# Side-chain replacements in a minibinder against ribonuclease P protein

The target was the ribonuclease P protein component from Alphaproteobacteria, and the binder was an 85-residue minibinder. All structures and binding outcomes here were computed, and none was measured.

Target sequence: MTDPMKIDRLTRRPQFLAAAKGVSQARGAVVVQQLDRQDGQTAIRLGFTATRKVGGAVVRNRCKRRLREAARLLTPLHGRPGCDYVFIARMGTADRDWDRLLDDVKSALTRLATPRAAPDMGDAAKSPARAFDDSRPSGQDR

Starting design: PTRRELLARLRELRDLARRKFAVMLRRVADFERAIEYYERLKGSMGRRELRESQDRIDRAYALFEDAMEAFFDVIQAIFRVESML

This is the structural model for those sequences.
């Protein structure tokens, strides 16, 4: 049987650095980075990080386990083929109510899937596609 | 806080985020250069040179992680202020 969707893991530092060049969304107790690889491959790749600021090794491992499970459930529904996603634990990831953590991850993935809007003059447009890059317009609009 | 104050703070945070992102991208470039040096010259390196090159790569990655953390702190602050509007 052929698996119609392939989901791989990011495991190497160059892959994580490349993903950092992409776009990021913070929601509640998580940050998610998305990089469109533009490499002609359809596989989705998932990475998980938790730095020392989050806590000791036990806490960091719990964060990554929780984020892996959330991503397993949500990436087939909200992930884009050909993209790398890095799920970054923040203060609170380890203890966040599970349903709220799922909502955080879903909200971040949904926001990342939204096409970029026309230039946003600050917050006036309330554009859901506002990405954090140098091309973001300065804002006077909603 | 008033809407005007929140908008002013958001503008400041967005400027800070751009600066933190630029630092993070420089750390990415530094790591990439360390990897390129290693990949180009590893066949001609002795054991000591290989270890020193790997140490340089490790230090570059640590600096990237520091910059990434600083950037994410600002990103979270932006989202928090946006949620108040």
């Amino acid at each position: 049987m052929t698996d119609p969707m392939k989901i791989d893991r990011l495991t190497r530092r160059p892959q994580f650095l490349a993903a950092a060049k992409g776009v990021s969304q913070a929601r509640g107790a998580v940050v998610v980075q998305q990089l469109d690889r533009q490499d002609g491959q359809t596989a989705i790749r998932l990475g998980f990080t938790a730095t020392r600021k989050v806590g000791g090794a036990v806490v960091r491992n719990r964060c990554k386990r929780r984020l892996r499970e959330a991503a397993r459930l949500l990436t087939p529904l909200h992930g884009r083929p050909g993209c790398d996603y890095v799920f970054i634990a923040r203060m609170g990831t380890a203890d966040r109510d599970w349903d709220r953590l799922l909502d955080d991850v879903k909200s971040a993935l949904t926001r990342l899937a939204t096409p970029r809007a026309a230039p946003d003059m600050g917050d006036a447009a309330k554009s859901p596609a506002r990405a954090f890059d140098d091309s973001r317009p300065s804002g006077q609009d909603r | 806080p008033t809407r005007r104050e929140l908008l002013a703070r958001l503008r400041e945070l967005r400027d800070l985020a751009r600066r933190k992102f630029a630092v993070m991208l420089r750390r990415v470039a530094d790591f990439e250069r360390a990897i390129e040096y290693y990949e180009r010259l590893k066949g001609s390196m002795g054991r000591r040179e290989l270890r020193e090159s790997q140490d340089r790569i490790d230090r570059a990655y640590a600096l990237f992680e520091d910059a990434m953390e600083a950037f994410f702190d600002v990103i979270q602050a932006i989202f928090r202020v946006e949620s108040m509007l």

The starting design laid two helices against the target. From binder helix 1, Met24, Leu25, Val28 and Phe31 covered a target helix bearing Arg13, Pro14, Leu17, Ala20 and Lys21, and Glu32 formed a salt bridge with that lysine. Asp58, Tyr61 and Phe64 reached the same patch from binder helix 2. Further along, the binder's Glu69, Asp73 and Gln76 met the target's Thr51, Lys53 and Arg90, while binder Phe72, Ile75 and Phe79 rested on the target's strands.

## 1. Position 64

Changing binder phenylalanine 64 to methionine gave a large predicted loss against the starting design. The ring had rested on target Leu17 and Ala20. The variant could not be placed reliably, so a need for a rigid ring was only an inference.

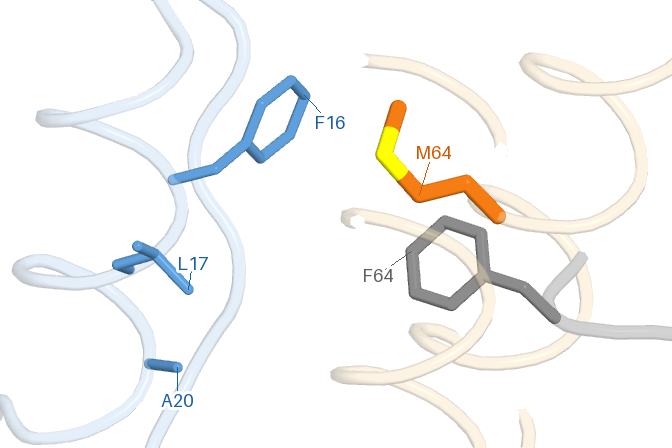
Phenylalanine 64 (gray) to methionine (orange), with target Phe16, Leu17 and Ala20 in blue. In every panel, a dashed line is a polar contact in that particular model; the text follows the consensus of the predictions, so the two can differ.

## 2. Position 28

With binder valine 28 changed to tyrosine, predicted affinity fell sharply. Valine had sat against target Leu17, where a bulky ring may not have fitted, but no dependable pose emerged to confirm this.

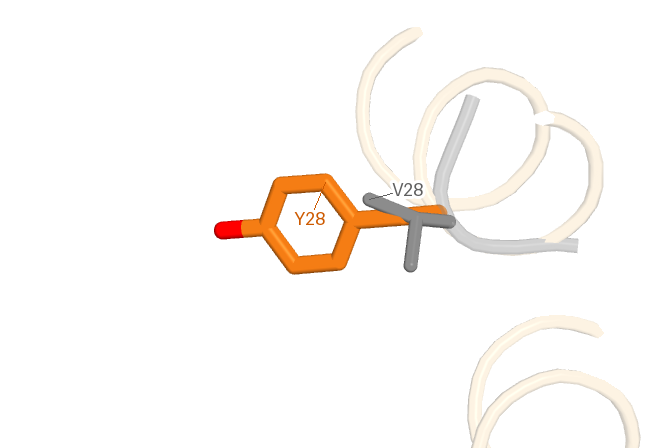
Valine 28 to tyrosine, with the old binder overlaid on the new pose and no target residue near enough to draw.

## 3. Position 61

Changing binder tyrosine 61 to asparagine was predicted to impair binding severely. Tyrosine had lain against target Arg13 and Leu17, which a short polar amide probably could not cover. The variant's placement was uncertain.

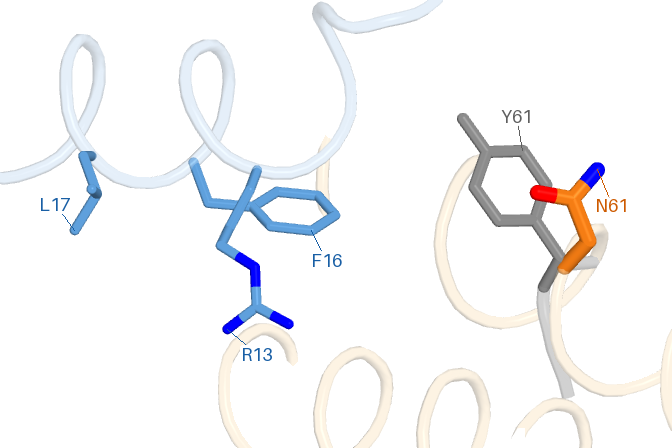
Tyrosine 61 to asparagine, beside target Arg13, Phe16 and Leu17.

## 4. Position 76

For binder glutamine 76 to aspartate, the predicted effect was strongly negative. Glutamine had both leaned on target Arg90 and hydrogen-bonded to it. Aspartate made a salt bridge instead, but the binder moved and its Glu69 lost packing against target Thr51. Reach seemed to matter more here than complementary charge.

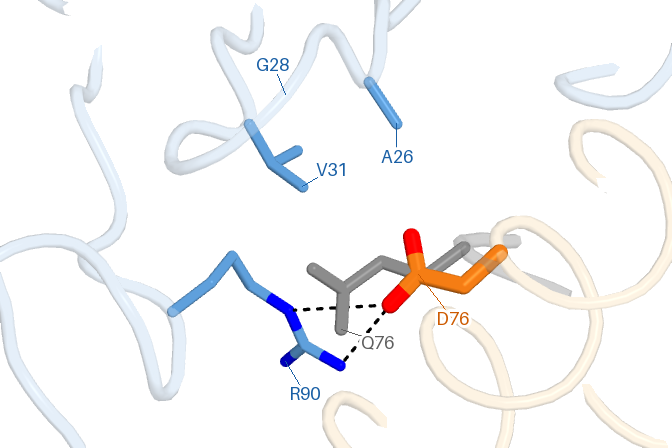
Glutamine 76 to aspartate, among target Ala26, Gly28, Val31 and Arg90.

## 5. Position 64

Changing binder phenylalanine 64 to tyrosine was expected to reduce affinity. Tyrosine kept target Ala20 and hydrogen-bonded to Gln33, but left Leu17. Binder Met24, Leu25 and Val28 lost their original partners as the pose moved, suggesting that accommodating the hydroxyl disturbed the hydrophobic patch. The starting design remained the running best.

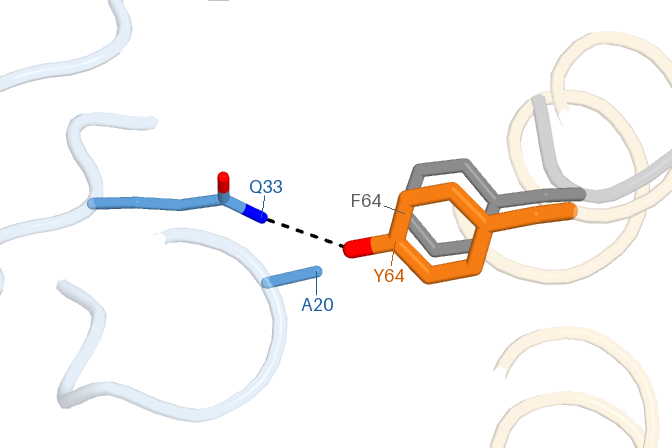
Phenylalanine 64 to tyrosine near target Ala20 and Gln33, with the old binder overlaid on the new pose.

## 6. Positions 21 and 69

Two binder replacements, phenylalanine 21 to arginine and glutamate 69 to aspartate, together gave a predicted gain. Position 21 only grazed the target before and after. In an adjusted pose, Asp69 kept glutamate's contacts with target Thr51, Lys53 and Arg90 and added a backbone hydrogen bond with Arg90. The shorter acid may have fitted more closely, though neither replacement was tested alone. This variant became the running best.

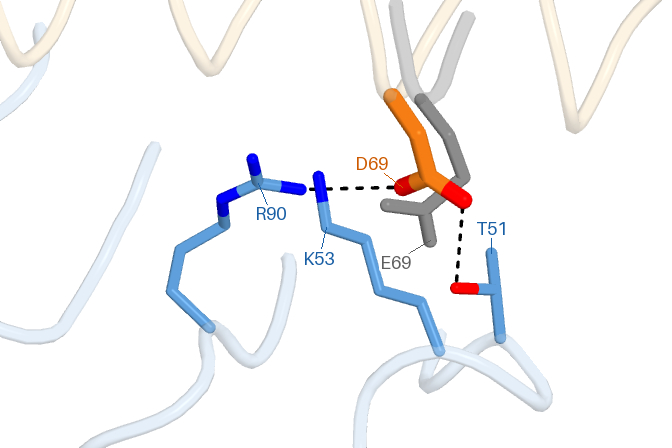
Glutamate 69 to aspartate, facing target Thr51, Lys53 and Arg90.

## 7. Positions 25 and 73

This variant changed binder leucine 25 to threonine and aspartate 73 to tryptophan, and predicted affinity fell steeply. Threonine lost leucine's hold on target Lys21, while tryptophan gave up salt bridges to target Lys53 and Arg90 and merely brushed the arginine. Binder Asp69 also lost its backbone hydrogen bond. Removing an acid from this basic patch was a plausible cause, but either replacement could have contributed.

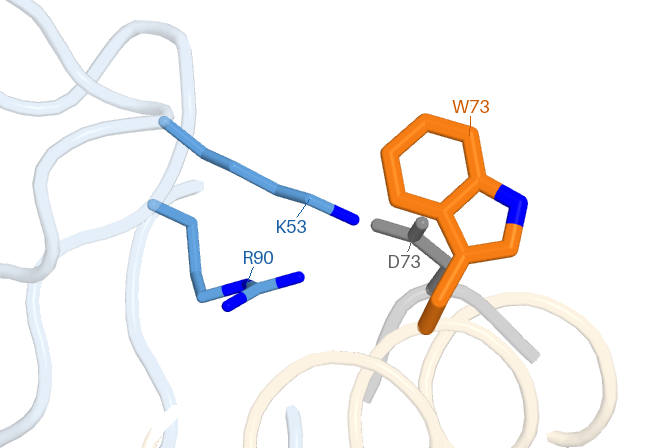
Aspartate 73 to tryptophan, beside target Lys53 and Arg90.

## 8. Position 68

Changing binder methionine 68 to arginine left predicted affinity about level, and methionine was kept. Both side chains only skimmed the target. As the pose moved, binder Phe79 gained target Ala26, perhaps offsetting the loss of binder Glu65's packing on target Thr51 and of binder Asp69's backbone hydrogen bond.

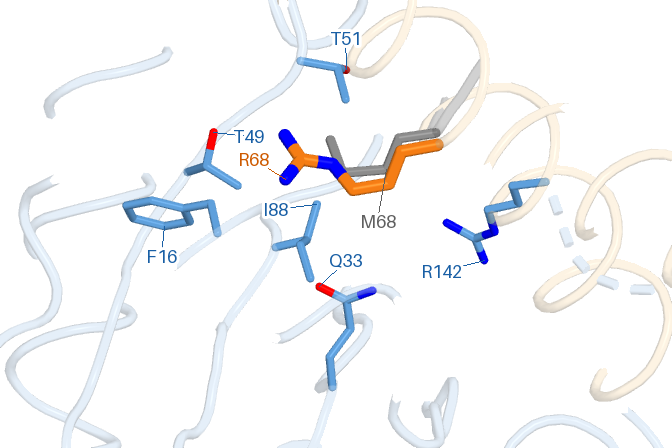
Methionine 68 to arginine, near target Phe16, Gln33, Thr49, Thr51 and Ile88.

## 9. Positions 72 and 79

The predicted effect of changing binder phenylalanine 72 to leucine and phenylalanine 79 to glycine was neutral. Leucine retained target Val31 and Ile88 but lost Ser24 and Gln33, and glycine gave up target Arg27. New contacts, including a salt bridge from binder Asp69 to target Lys53, may have compensated. Neither ring appeared essential, but the running best stood.

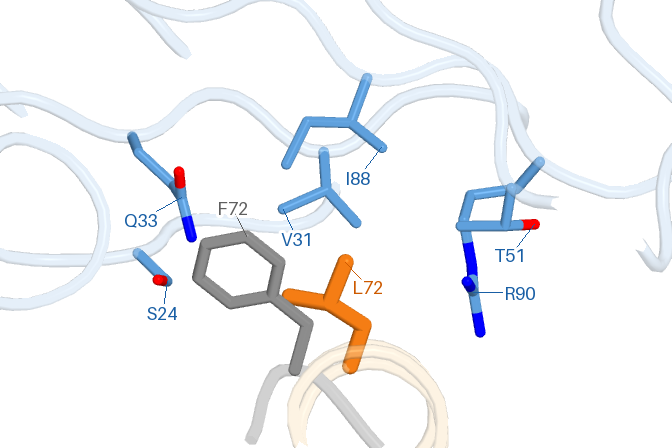
Phenylalanine 72 to leucine, with target Ser24, Val31, Gln33 and Ile88.

## 10. Position 18

Changing binder arginine 18 to phenylalanine made little difference to predicted binding. Arginine had no lasting partner, whereas the ring reached Ala125 in the target's C-terminal region. That contact apparently added little, and the replacement was set aside.

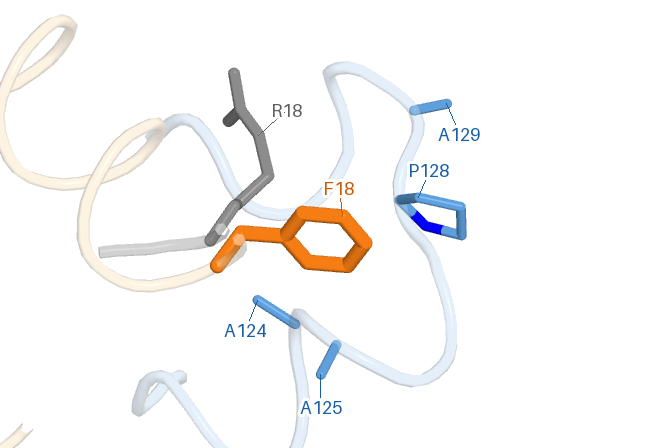
Arginine 18 to phenylalanine, near target Ala124, Ala125, Pro128 and Ala129.

## 11. Position 72

Changing binder phenylalanine 72 to serine was predicted to improve binding. The ring had spanned target Ser24, Val31, Gln33 and Ile88, whereas serine sat against Arg90. The binder resettled, bringing its Met68 onto target Ile88 and its Ile75 onto target Ser24 and Val31. A side chain smaller than either phenylalanine or leucine seemed to let these neighbours reach the strands. Ser72 joined the running best.

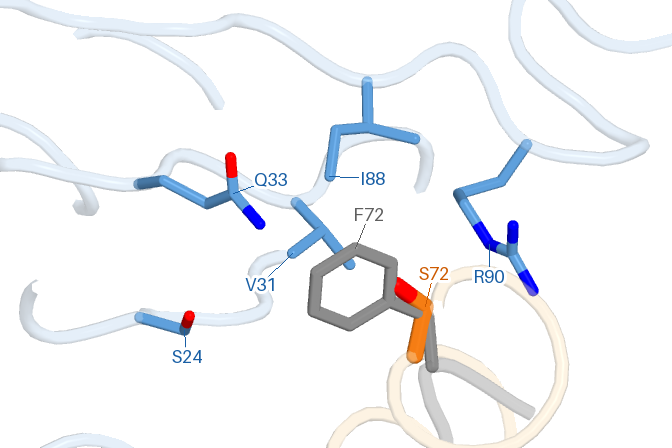
Phenylalanine 72 to serine, among target Ser24, Val31, Gln33, Ile88 and Arg90.

## 12. Position 64

When binder phenylalanine 64 was changed to valine, predicted affinity fell. Valine touched target Leu17 but no longer Ala20, and binder Val28 and Glu65 lost their packing on target Leu17 and Thr51, respectively. Together with the methionine and tyrosine variants, this suggested that the site preferred a fully nonpolar aromatic ring.

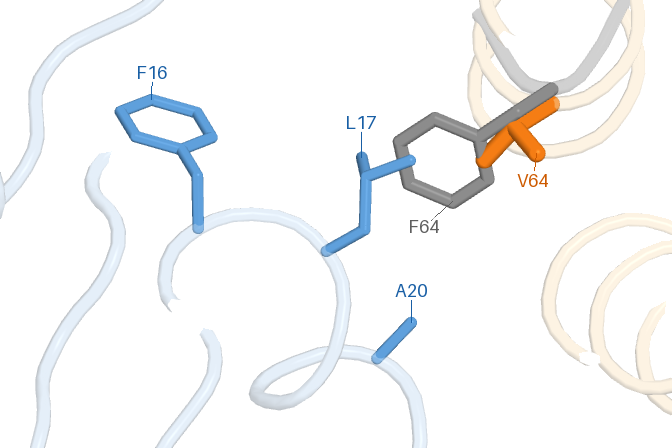
Phenylalanine 64 to valine, beside target Phe16, Leu17 and Ala20.

## 13. Position 15

Changing binder aspartate 15 to proline produced no clear predicted change and was not carried forward. Neither residue engaged the target steadily, and target Ser24 simply passed from binder Ile75 to Phe71. Proline usually strains a helix, and the contacts did not explain why it was tolerated.

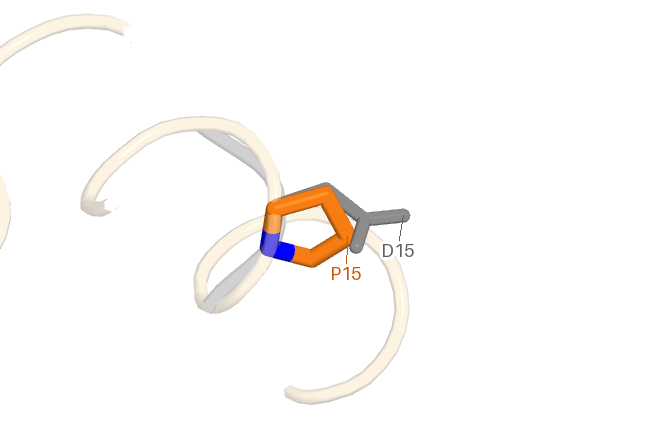
Aspartate 15 to proline, with no target residue close enough to show.

## 14. Position 31

Changing binder phenylalanine 31 to alanine was expected to enhance affinity. Alanine kept target Leu17 but released Arg13 and Pro14. In the new pose, binder Val28, Glu32 and Ile35 gained packing against target Lys21, Leu17 and Pro14, respectively. Removing the ring probably let helix 1 lie more evenly along the target helix. This variant became the running best.

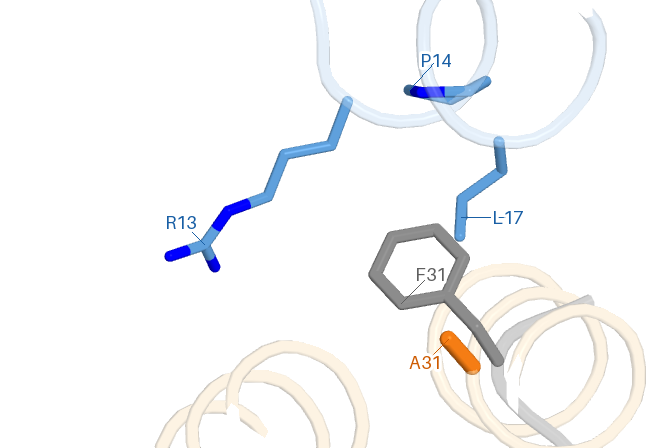
Phenylalanine 31 to alanine, facing target Arg13, Pro14 and Leu17.

## 15. Positions 14 and 82

Changing binder arginine 14 to leucine and glutamate 82 to arginine left predicted affinity much as it was. Leucine kept arginine's contact with target Phe132 and added Pro128, while position 82, previously unengaged, reached target Ala129. Extra contact with this region again seemed to count for little, and neither replacement was retained.

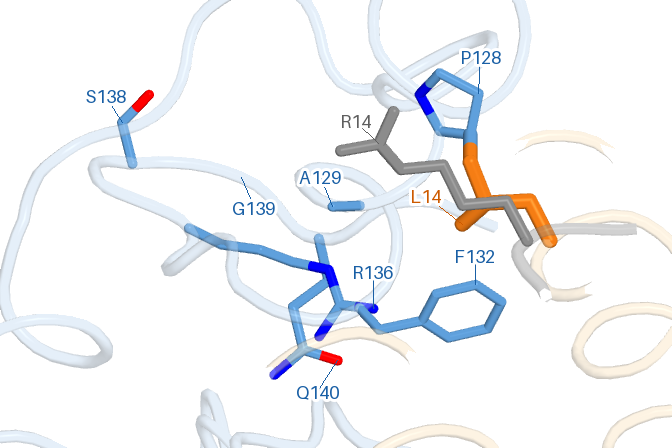
Arginine 14 to leucine, near target Pro128, Ala129, Phe132 and Arg136.

## 16. Position 14

For binder arginine 14 to lysine, the predicted effect was negligible. Lysine preserved the charge but slipped off target Phe132 as the pose moved, implying that this contact was dispensable. The running best kept arginine.

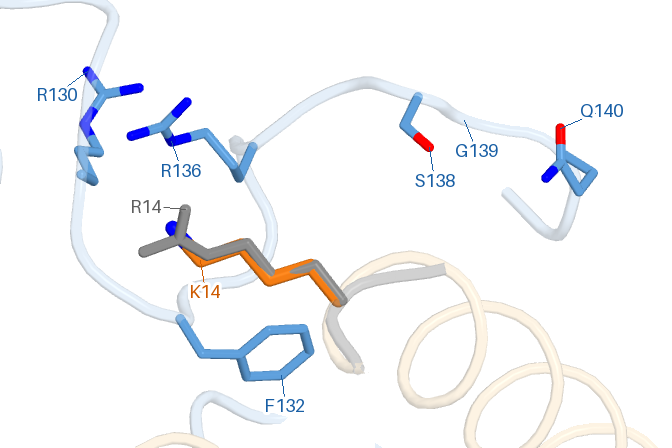
Arginine 14 to lysine, with target Arg130, Phe132 and Arg136.

## 17. Positions 14 and 18

With binder arginine 14 changed to serine and arginine 18 to glutamate, predicted affinity held roughly steady. Serine traded target Phe132 for a glancing contact with Ala129, and glutamate lost faint contacts with target Asp133 and Arg136. This end of helix 1 appeared indifferent to both size and charge, and the running best was unchanged.

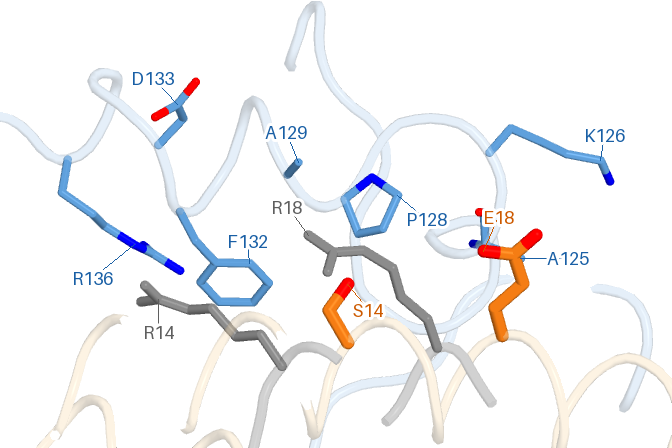
Arginine 14 to serine and arginine 18 to glutamate, near target Ala129, Phe132, Asp133 and Arg136.

## 18. Position 21

Changing binder arginine 21 to glycine brought no appreciable predicted gain or loss, so arginine stayed. In the running best, it had come to hydrogen-bond with the backbone of target Lys21 and Gly22. Glycine lost those bonds, while binder Leu25 picked up target Pro128. The arginine thus seemed unnecessary, although this did not settle whether variant 6 had benefited from Asp69 or from removing Phe21.

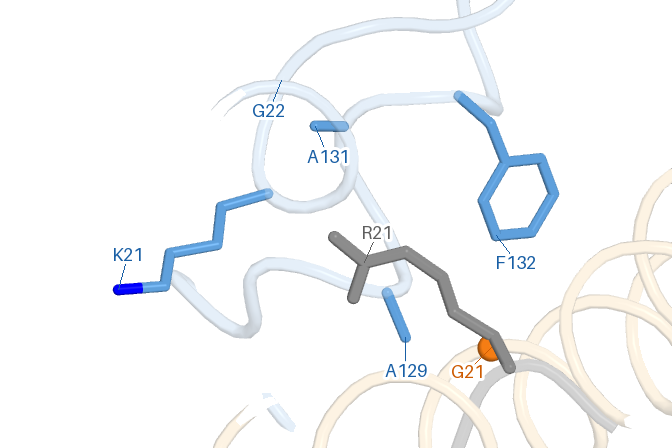
Arginine 21 to glycine, beside target Lys21, Gly22 and Phe132.

## The overall best design

Variant 14 was the overall best, with a large predicted gain over the start. It carried phenylalanine 21 to arginine, phenylalanine 31 to alanine, glutamate 69 to aspartate and phenylalanine 72 to serine, and its interface was modelled with confidence.

Final design: PTRRELLARLRELRDLARRKRAVMLRRVADAERAIEYYERLKGSMGRRELRESQDRIDRAYALFEDAMDAFSDVIQAIFRVESML

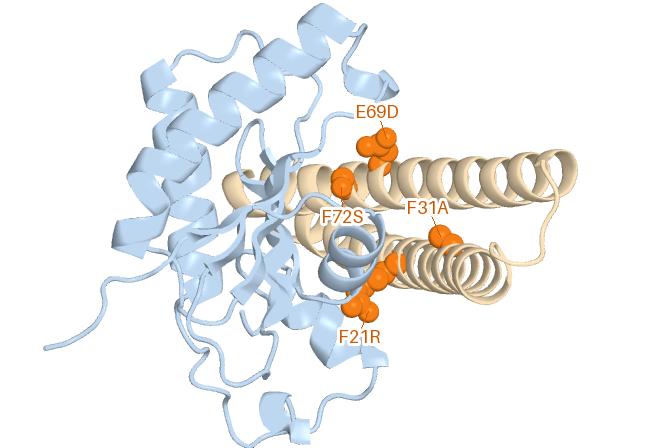
The whole final complex, with the target pale blue, the binder pale orange and the side chains that differ from the start as orange spheres.

## What this target wants from a binder

The predictions favored hydrophobic cover for the target helix around Leu17 and Ala20. On the binder, that meant phenylalanine at 64, an aromatic tyrosine at 61 and a compact valine at 28. Binder Glu32 and Asp58 flanked this patch with salt bridges to target Lys21 and Arg13, though neither acid was varied.

Around target Thr51, Lys53 and Arg90, the favored design placed short acids at binder positions 69 and 73 and the longer, neutral glutamine at 76. The evidence was most direct for Gln76, because the acids were only changed in paired replacements.

At binder positions 31 and 72, the predictions favored small residues, alanine and serine, apparently because they let neighbours such as Ile35, Met68 and Ile75 settle onto the target. Contacts from binder positions 14, 18 and 82 to the target's C-terminal region offered no evident predicted benefit.

The predictions argued against methionine, valine or tyrosine at binder position 64, a bulky ring at 28, a short polar residue at 61, aspartate at 76, and the combination of threonine at 25 with tryptophan at 73.